Scientist: The target is a DUF2017 domain-containing protein from Actinomycetota.

Target sequence: MRTWTRKNSLGGLKLRSEMDAHEAAVLRSLVTSVSGLLEERAASAPTDELAALTGLRTGNSETPSDEVLARLLPDFQRPDPDKADSGDDTERGNVNSALRSLHEPDIIDDKLAAGSVILQTVPAEGGKVVLTPEQADAWLAGLNDVRLALGTNLGIDSDTPDEVDPDDPRAPHYDVYHWLTWMQDSLVQALIA

Starting minibinder sequence: MKEEIIEKIIEIVENYYPYSNIDIVVIRKFLKEFKENDVKKVLYLLKIYYVNPYDIYDIIESF

Computed backbone of the complex, before any changes:
């Protein structure tokens, strides 16, 4: 895949790259997988008859049980990382439930919309990619979701070693994760240039 | 310059996450070790990824 570049024209700023058919298929597969998880989460939201009658949209109030979904849709408040807190915080739990029910449907819609932009603009058989700045912003948002989902499946955290054993059966998946991180950096560099 | 960009990042985190418990001292410490261009990247990504208050940690760790 080529580094992202800027092209200014009378039609406005464009962000350009080129990817092969394999890279395009991998990206499409990852975006489709994440979008499916998000759609399944949205579809599982309980129906609130009173909210439906008033036009107010509400979603799930509980943290997702799926580890990837929990990563993509984390709680709005966490326990203080500098304090040993093993207790159940009812006030924090109630705030998280209320904010999640109110905001999660729109958060999911925004993530699905970003994924849709990637799927519409990724070259079907490989080749050139040409994005407007708005489409490039959507790519950055969608790439982050895919990167976080893959990183969660690989168990990547602050304790993960920088070097991966080349004989590890998951080595190709770590290569995809690093490719996504590189692509994000390349695209943001082109946008801020 | 770089310090101004760091304070803008901190402002976004504090103003958009009034119900979070993010440790801004830790964030500021990490950003001070970054090059100015990388701090600019963090600011841009934060404006794009701003779905959850903890996205700042993931953005910082990507560098």
């Amino acid at each position: 895949m080529r580094t992202w570049t800027r092209k200014n024209s009378l039609g406005g700023l464009k962000l350009r790259s080129e990817m092969d058919a394999h890279e395009a298929a991998v990206l499409r597969s990852l975006v489709t997988s994440v979008s499916g998880l998000l759609e399944e989460r949205a579809a599982s939201a309980p129906t609130d008859e009173l909210a439906a009658l008033t036009g107010l949209r509400t979603g799930n109030s509980e943290t997702p049980s799926d580890e990837v979904l929990a990563r993509l849709l984390p709680d709005f408040q966490r326990p203080d990382p500098d304090k040993a807190d093993s207790g159940d915080d009812t006030e924090r739990g109630n705030v998280n439930s209320a904010l999640r029910s109110l905001h999660e449907p729109d958060i999911i819609d925004d993530k699905l919309a970003a994924g849709s932009v990637i799927l519409q603009t990724v070259p079907a058989e490989g080749g050139k990619v040409v994005l407007t700045p708005e489409q490039a912003d959507a790519w950055l948002a969608g790439l982050n979701d895919v990167r976080l989902a893959l990183g969660t499946n690989l168990g990547i955290d602050s304790d993960t070693p920088d070097e991966v054993d080349p004989d590890d059966p998951r080595a190709p998946h770590y290569d995809v994760y690093h490719w996504l991180t590189w692509m994000q950096d390349s695209l943001v560099q082109a946008l801020i240039a | 310059m770089k310090e101004e960009i760091i304070e803008k990042i901190i402002e976004i985190v504090e103003n958009y996450y009034p119900y979070s418990n993010i440790d801004i001292v830790v964030i500021r410490k990490f950003l001070k070790e970054f090059k100015e261009n990388d701090v600019k990247k963090v600011l841009y990504l934060l404006k794009i990824y701003y779905v959850n208050p903890y996205d700042i940690y993931d953005i910082i760790e990507s560098f």

Colleague: All structures and binding effects here are computed predictions that only experiments could confirm.

Scientist: What does Y49E, in the binder's third helix, do?

Colleague: It gives a poorer predicted binder. Tyr49 rests against the target's Ala141 and Asn144 and hydrogen-bonds to Gln184 and the Leu140 backbone. The glutamate variant cannot be placed reliably, but a charge is probably a poor substitute for a ring lying on a helix surface.

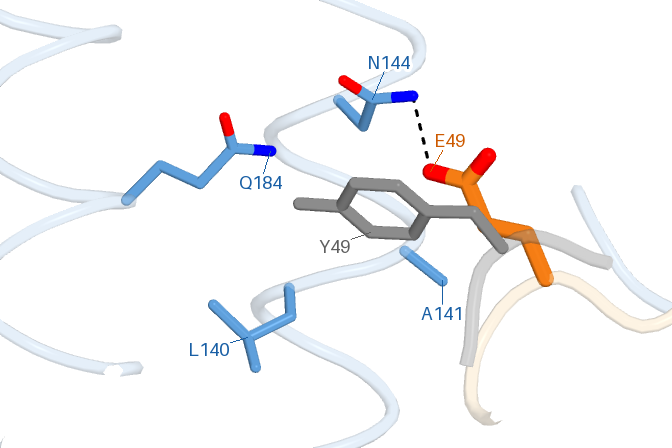
Y49E beside target Leu140, Ala141, Asn144 and Gln184, with the old side chain gray, the new one orange and target residues blue. The close-ups each come from a single predicted structure, whose polar contacts are dashed; some don't hold up in repeat predictions, and the text doesn't count them.

Scientist: And N37W, in the same helix?

Colleague: That variant is a far poorer predicted binder. Asn37 hydrogen-bonds to the target's Gln189, and a bulky indole may not fit in its place. The new binding arrangement is too uncertain to say more.

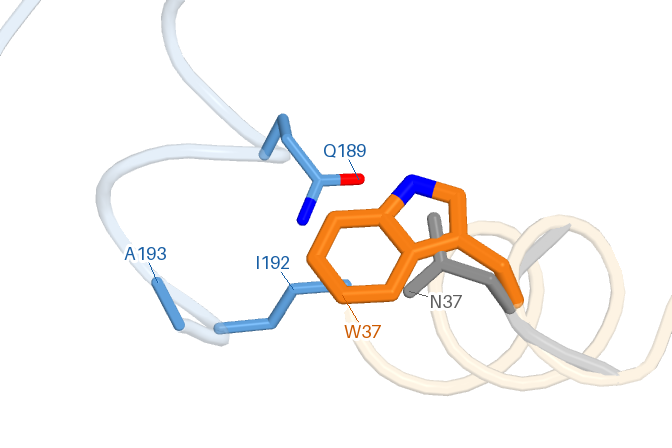
N37W, overlaid on the earlier design's pose, with target Gln189, Ile192 and Ala193.

Scientist: What about D23Y, in a binder loop?

Colleague: It is also a much poorer predicted binder, so the starting design remains the incumbent. Asp23 has no consistent partner on the target and the variant has no dependable placement, so the contacts leave this unexplained.

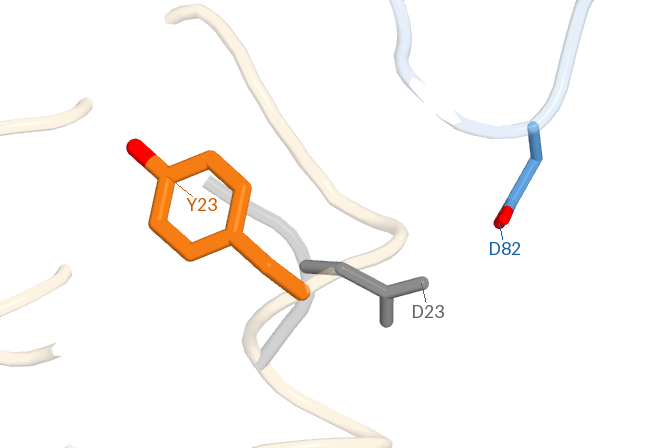
D23Y, overlaid on the earlier design's pose, with target Asp82.

Scientist: Back at position 49, how does Y49F fare?

Colleague: It is a better predicted binder and becomes the incumbent. Both hydrogen bonds go with the hydroxyl, while the ring lies against the target's Leu140, Ala141 and Asn144. Burying a hydroxyl means stripping away its water, and those bonds may not repay that cost.

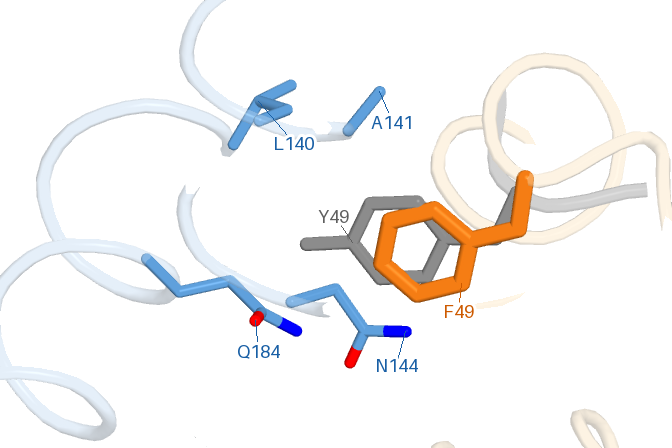
Y49F with target Leu140, Ala141, Asn144 and Gln184.

Scientist: The next trial is S62M, in the binder's fourth helix. What happens?

Colleague: The result is a better predicted binder, so Met62 is carried forward with Phe49. Serine only grazes the target's Thr181, whereas methionine reaches Arg147 and Gln184. The binder's Asp58 also gains contact with target Leu148. A longer nonpolar side chain plausibly helps by covering the carbon-rich stems of the arginine and glutamine.

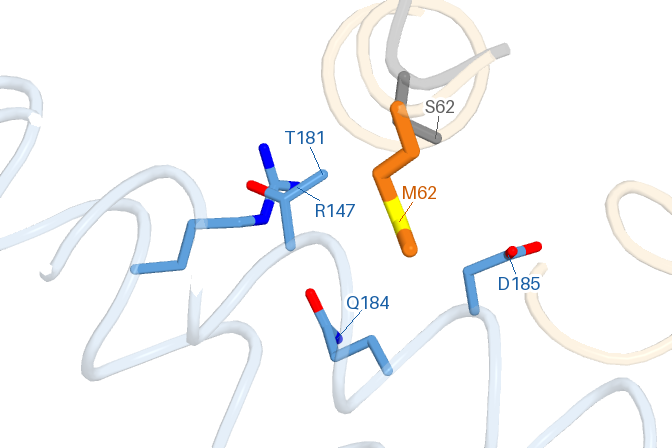
S62M with target Arg147, Thr181, Gln184 and Asp185.

Scientist: What comes of K41R, in the third helix?

Colleague: A far poorer predicted binder, so Lys41 stays. Either side chain forms a salt bridge with the target's Asp185, lies against Val188 and Gln189, and hydrogen-bonds to Gln189. The binder's Ile48 even gains contact with target Ala141. These contacts do not explain the drop, but keeping the charge evidently is not enough.

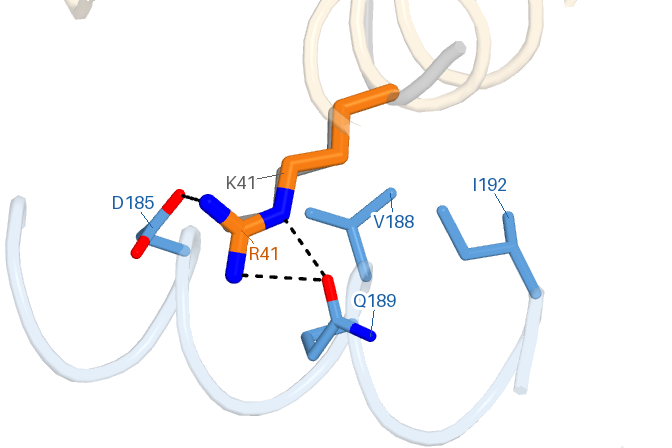
K41R with target Asp185, Val188, Gln189 and Ile192.

Scientist: And Y54D, in the loop between the binder's third and fourth helices?

Colleague: It is about an equally good predicted binder, and the incumbent keeps Tyr54. The tyrosine lies along the target's Phe76, Gln77 and Arg78 and hydrogen-bonds to the Arg78 backbone. Aspartate instead touches target Pro74 and forms a salt bridge with Arg78, while the backbones of binder Ser20 and target Arg78 gain a hydrogen bond. Gains and losses seem to cancel.

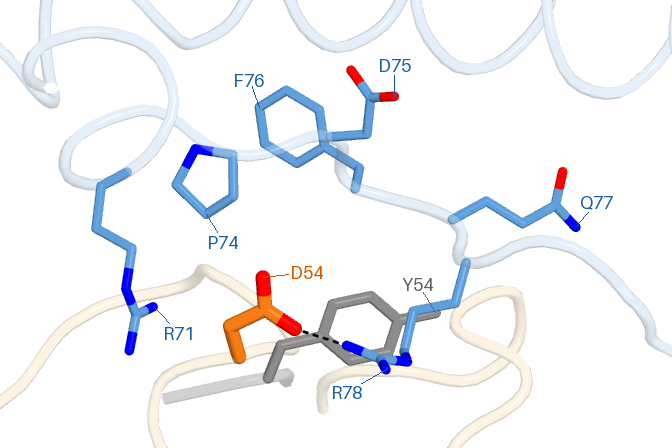
Y54D with target Arg71, Pro74, Asp75, Phe76, Gln77 and Arg78.

Scientist: How about D58W, in the fourth helix?

Colleague: That makes a poorer predicted binder and is dropped. Asp58 forms a salt bridge with the target's Arg71 and touches Leu148. Tryptophan touches both but cannot pair with the charge. That loss probably outweighs the added surface, even with a new contact between binder Met62 and target Asp185.

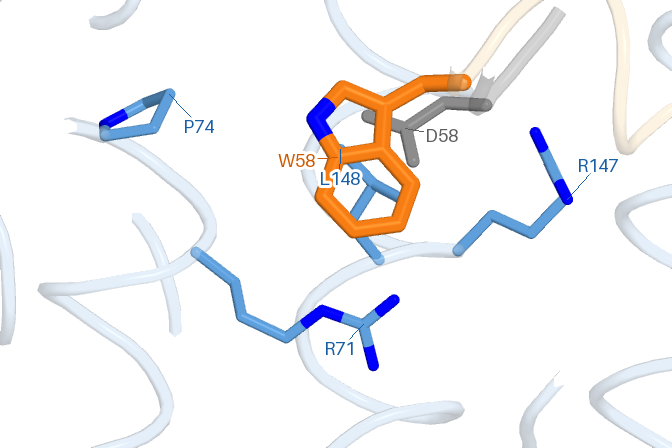
D58W with target Arg71, Pro74, Arg147 and Leu148.

Scientist: What does P53S do, in the loop before that helix?

Colleague: It yields a far better predicted binder, and Ser53 joins the incumbent. Proline only brushes the target's Phe76, while serine hydrogen-bonds to Lys111 and the Leu72 backbone.

Its neighbours shift too. Binder Asn52 trades its hydrogen bond to the target's Pro74 backbone for side-chain and backbone bonds to Lys111. Binder Ile48 gains target Leu140, while binder Phe49 and Val51 lose target Ala141 and Ile107, respectively. Exchanging a rigid proline for a small polar residue may let the loop settle into a more favorable position.

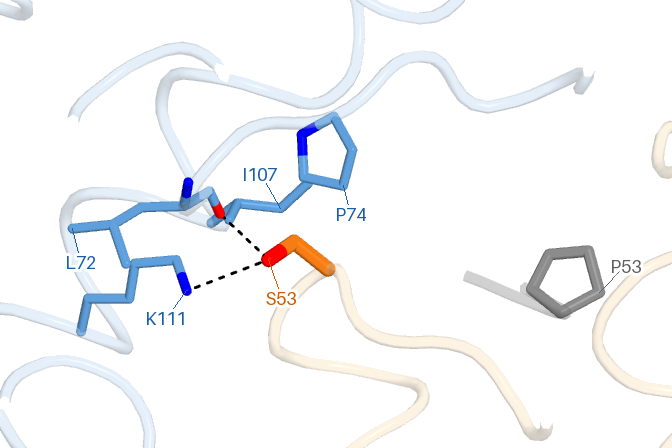
P53S, with the old binder overlaid on the new pose, beside target Leu72, Pro74, Ile107 and Lys111.

Scientist: How does Y54D fare in this incumbent?

Colleague: Here it is a far poorer predicted binder, so Tyr54 stays. With Ser53 present, the tyrosine sits against the target's Leu72, Asn144 and Leu148 and hydrogen-bonds to Lys111 and Asp145. Aspartate offers only a salt bridge to target Arg78. Binder Asn52 also loses its bonds to Lys111, and Ser53 its bond to Leu72, despite some new packing elsewhere. The same replacement probably costs more now because the tyrosine has a different job.

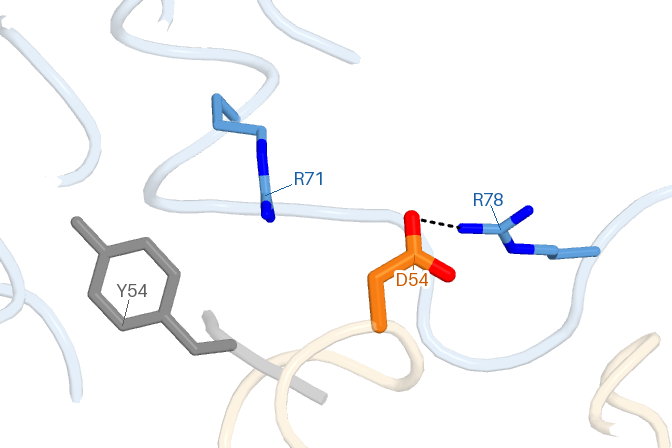
Y54D, with the old binder overlaid on the new pose, beside target Arg71 and Arg78.

Scientist: What about Y50V, in the third helix?

Colleague: The variant is a poorer predicted binder and is set aside. Neither residue makes lasting contact with the target, yet binder Asn52 loses a hydrogen bond to target Lys111, and binder Tyr54 parts from target Leu72. Tyr50 may support the adjoining loop indirectly.

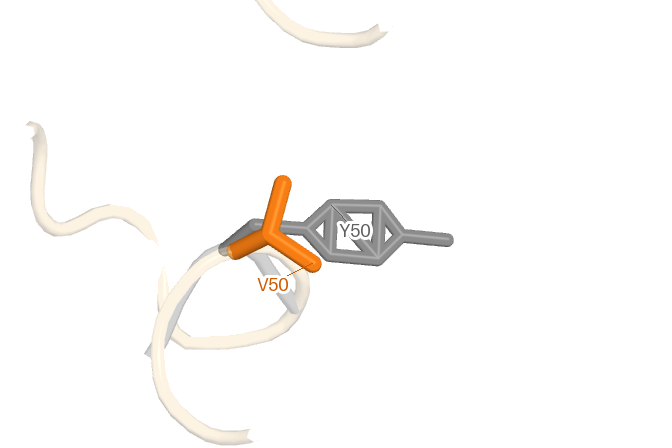
Y50V, with no target residue near enough to be drawn.

Scientist: And next door, F49N?

Colleague: It is a much poorer predicted binder than the incumbent. Phe49 leans on the target's Asn144, whereas asparagine hardly reaches Ala141. The binder's Asn52 and Ser53 also lose their hydrogen bonds to target Lys111, suggesting that the ring both fills space and helps position the loop.

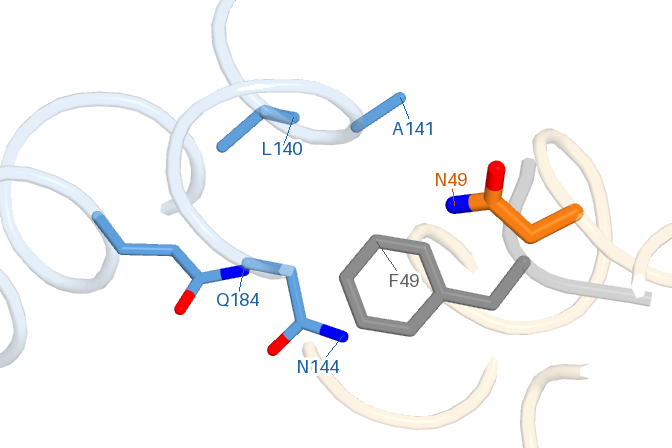
F49N with target Leu140, Ala141, Asn144 and Gln184.

Scientist: What happens with I48V, one residue earlier?

Colleague: A far poorer predicted binder results, and Ile48 is retained. Isoleucine spans the target's Asp137 and Leu140, while valine, one carbon smaller, keeps only Asp137. Binder Phe49 regains target Ala141, but binder Ser53 loses its hydrogen bonds and Asn52 loses a bond to target Lys111. A small packing change seems to spread into the loop.

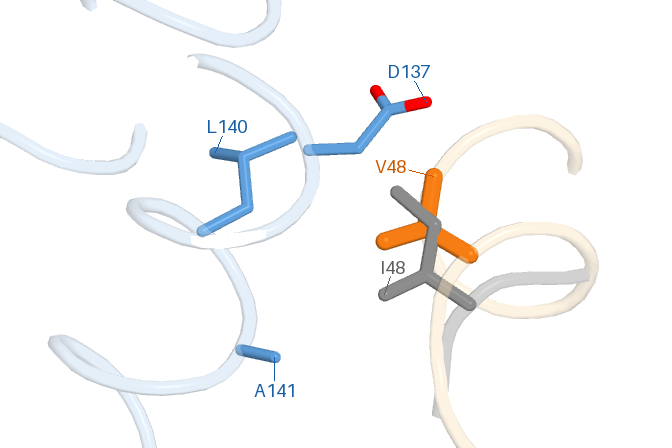
I48V with target Asp137, Leu140 and Ala141.

Scientist: How does F49T compare?

Colleague: It too is a far poorer predicted binder, so Phe49 stays. Threonine touches the target's Ala141 instead of Asn144. Although binder Met62 picks up target Arg147, the loop loses the same hydrogen bonds as with I48V. Together with the glutamate and asparagine results, this suggests the site prefers an aromatic ring to a smaller, more polar group.

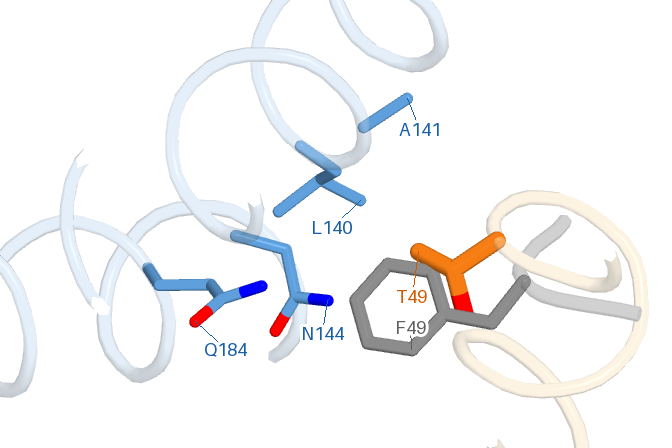
F49T with target Leu140, Ala141, Asn144 and Gln184.

Scientist: And Y54A, back in the loop?

Colleague: That replacement gives a much poorer predicted binder and is not kept. Alanine only skims the target's Asn144, giving up the packing against Leu72 and Leu148 and the bonds to Lys111 and Asp145. Binder Asn52 and Ser53 lose some hydrogen bonding, and Asp58 loses a salt bridge to target Arg78. New contacts from the binder's Asn21, Phe49 and Asp58 apparently cannot compensate, consistent with Tyr54 anchoring the loop.

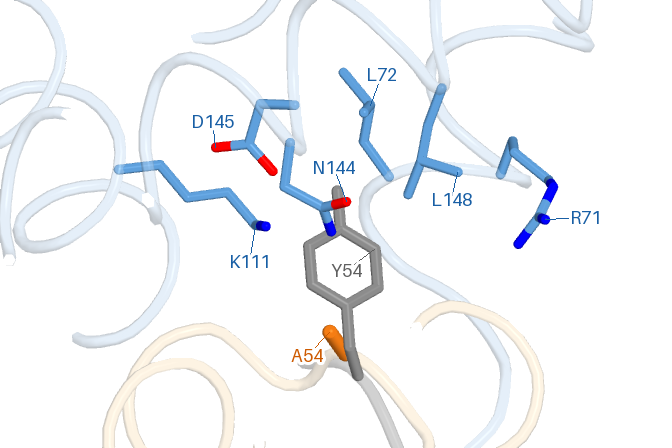
Y54A with target Arg71, Leu72, Lys111, Asn144, Asp145 and Leu148.

Scientist: Which design is best overall?

Colleague: The one carrying Y49F, S62M and P53S. It is a far better predicted binder than the start, and its interface is modelled with confidence.

Final sequence: MKEEIIEKIIEIVENYYPYSNIDIVVIRKFLKEFKENDVKKVLYLLKIFYVNSYDIYDIIEMF

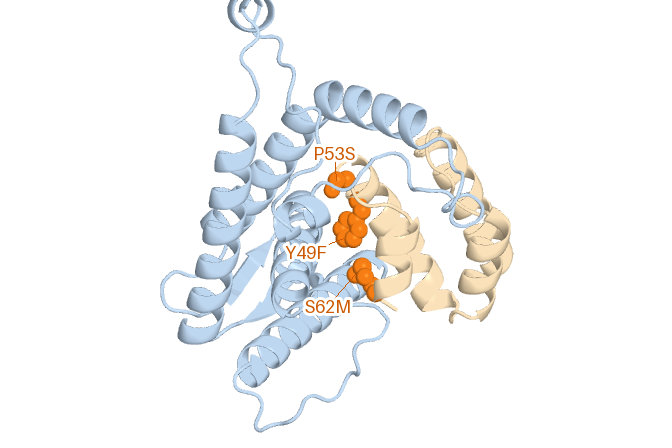
The whole final complex, with the target pale blue, the binder pale orange and side chains that differ from the start as orange spheres.

Scientist: So what does this target want from a binder?

Colleague: The predictions favor a third helix with substantial hydrophobic side chains: Ile48 against the target's Asp137 and Leu140, and Phe49 against its Asn144. Binder Tyr44 and Leu45 cover target Leu140 and Val188, though no trial tests them. Alongside, binder Asn37 and Lys41 supply polar partners for target Gln189 and Asp185.

In the binder's loop, they favor a small polar Ser53 that joins Asn52 in bonding to target Lys111, and Tyr54, which offers both a ring and a hydroxyl. In the fourth helix, they favor an acidic Asp58 facing target Arg71 and Arg78, and a long nonpolar Met62 against target Gln184.

They disfavor shrinking binder positions 48 and 49, or 54 once Ser53 is present, as well as tryptophan at 37 or 58 and arginine at 41. They also favor keeping the binder's Asp23 and Tyr50 over the replacements tried, even though neither holds on to the target directly.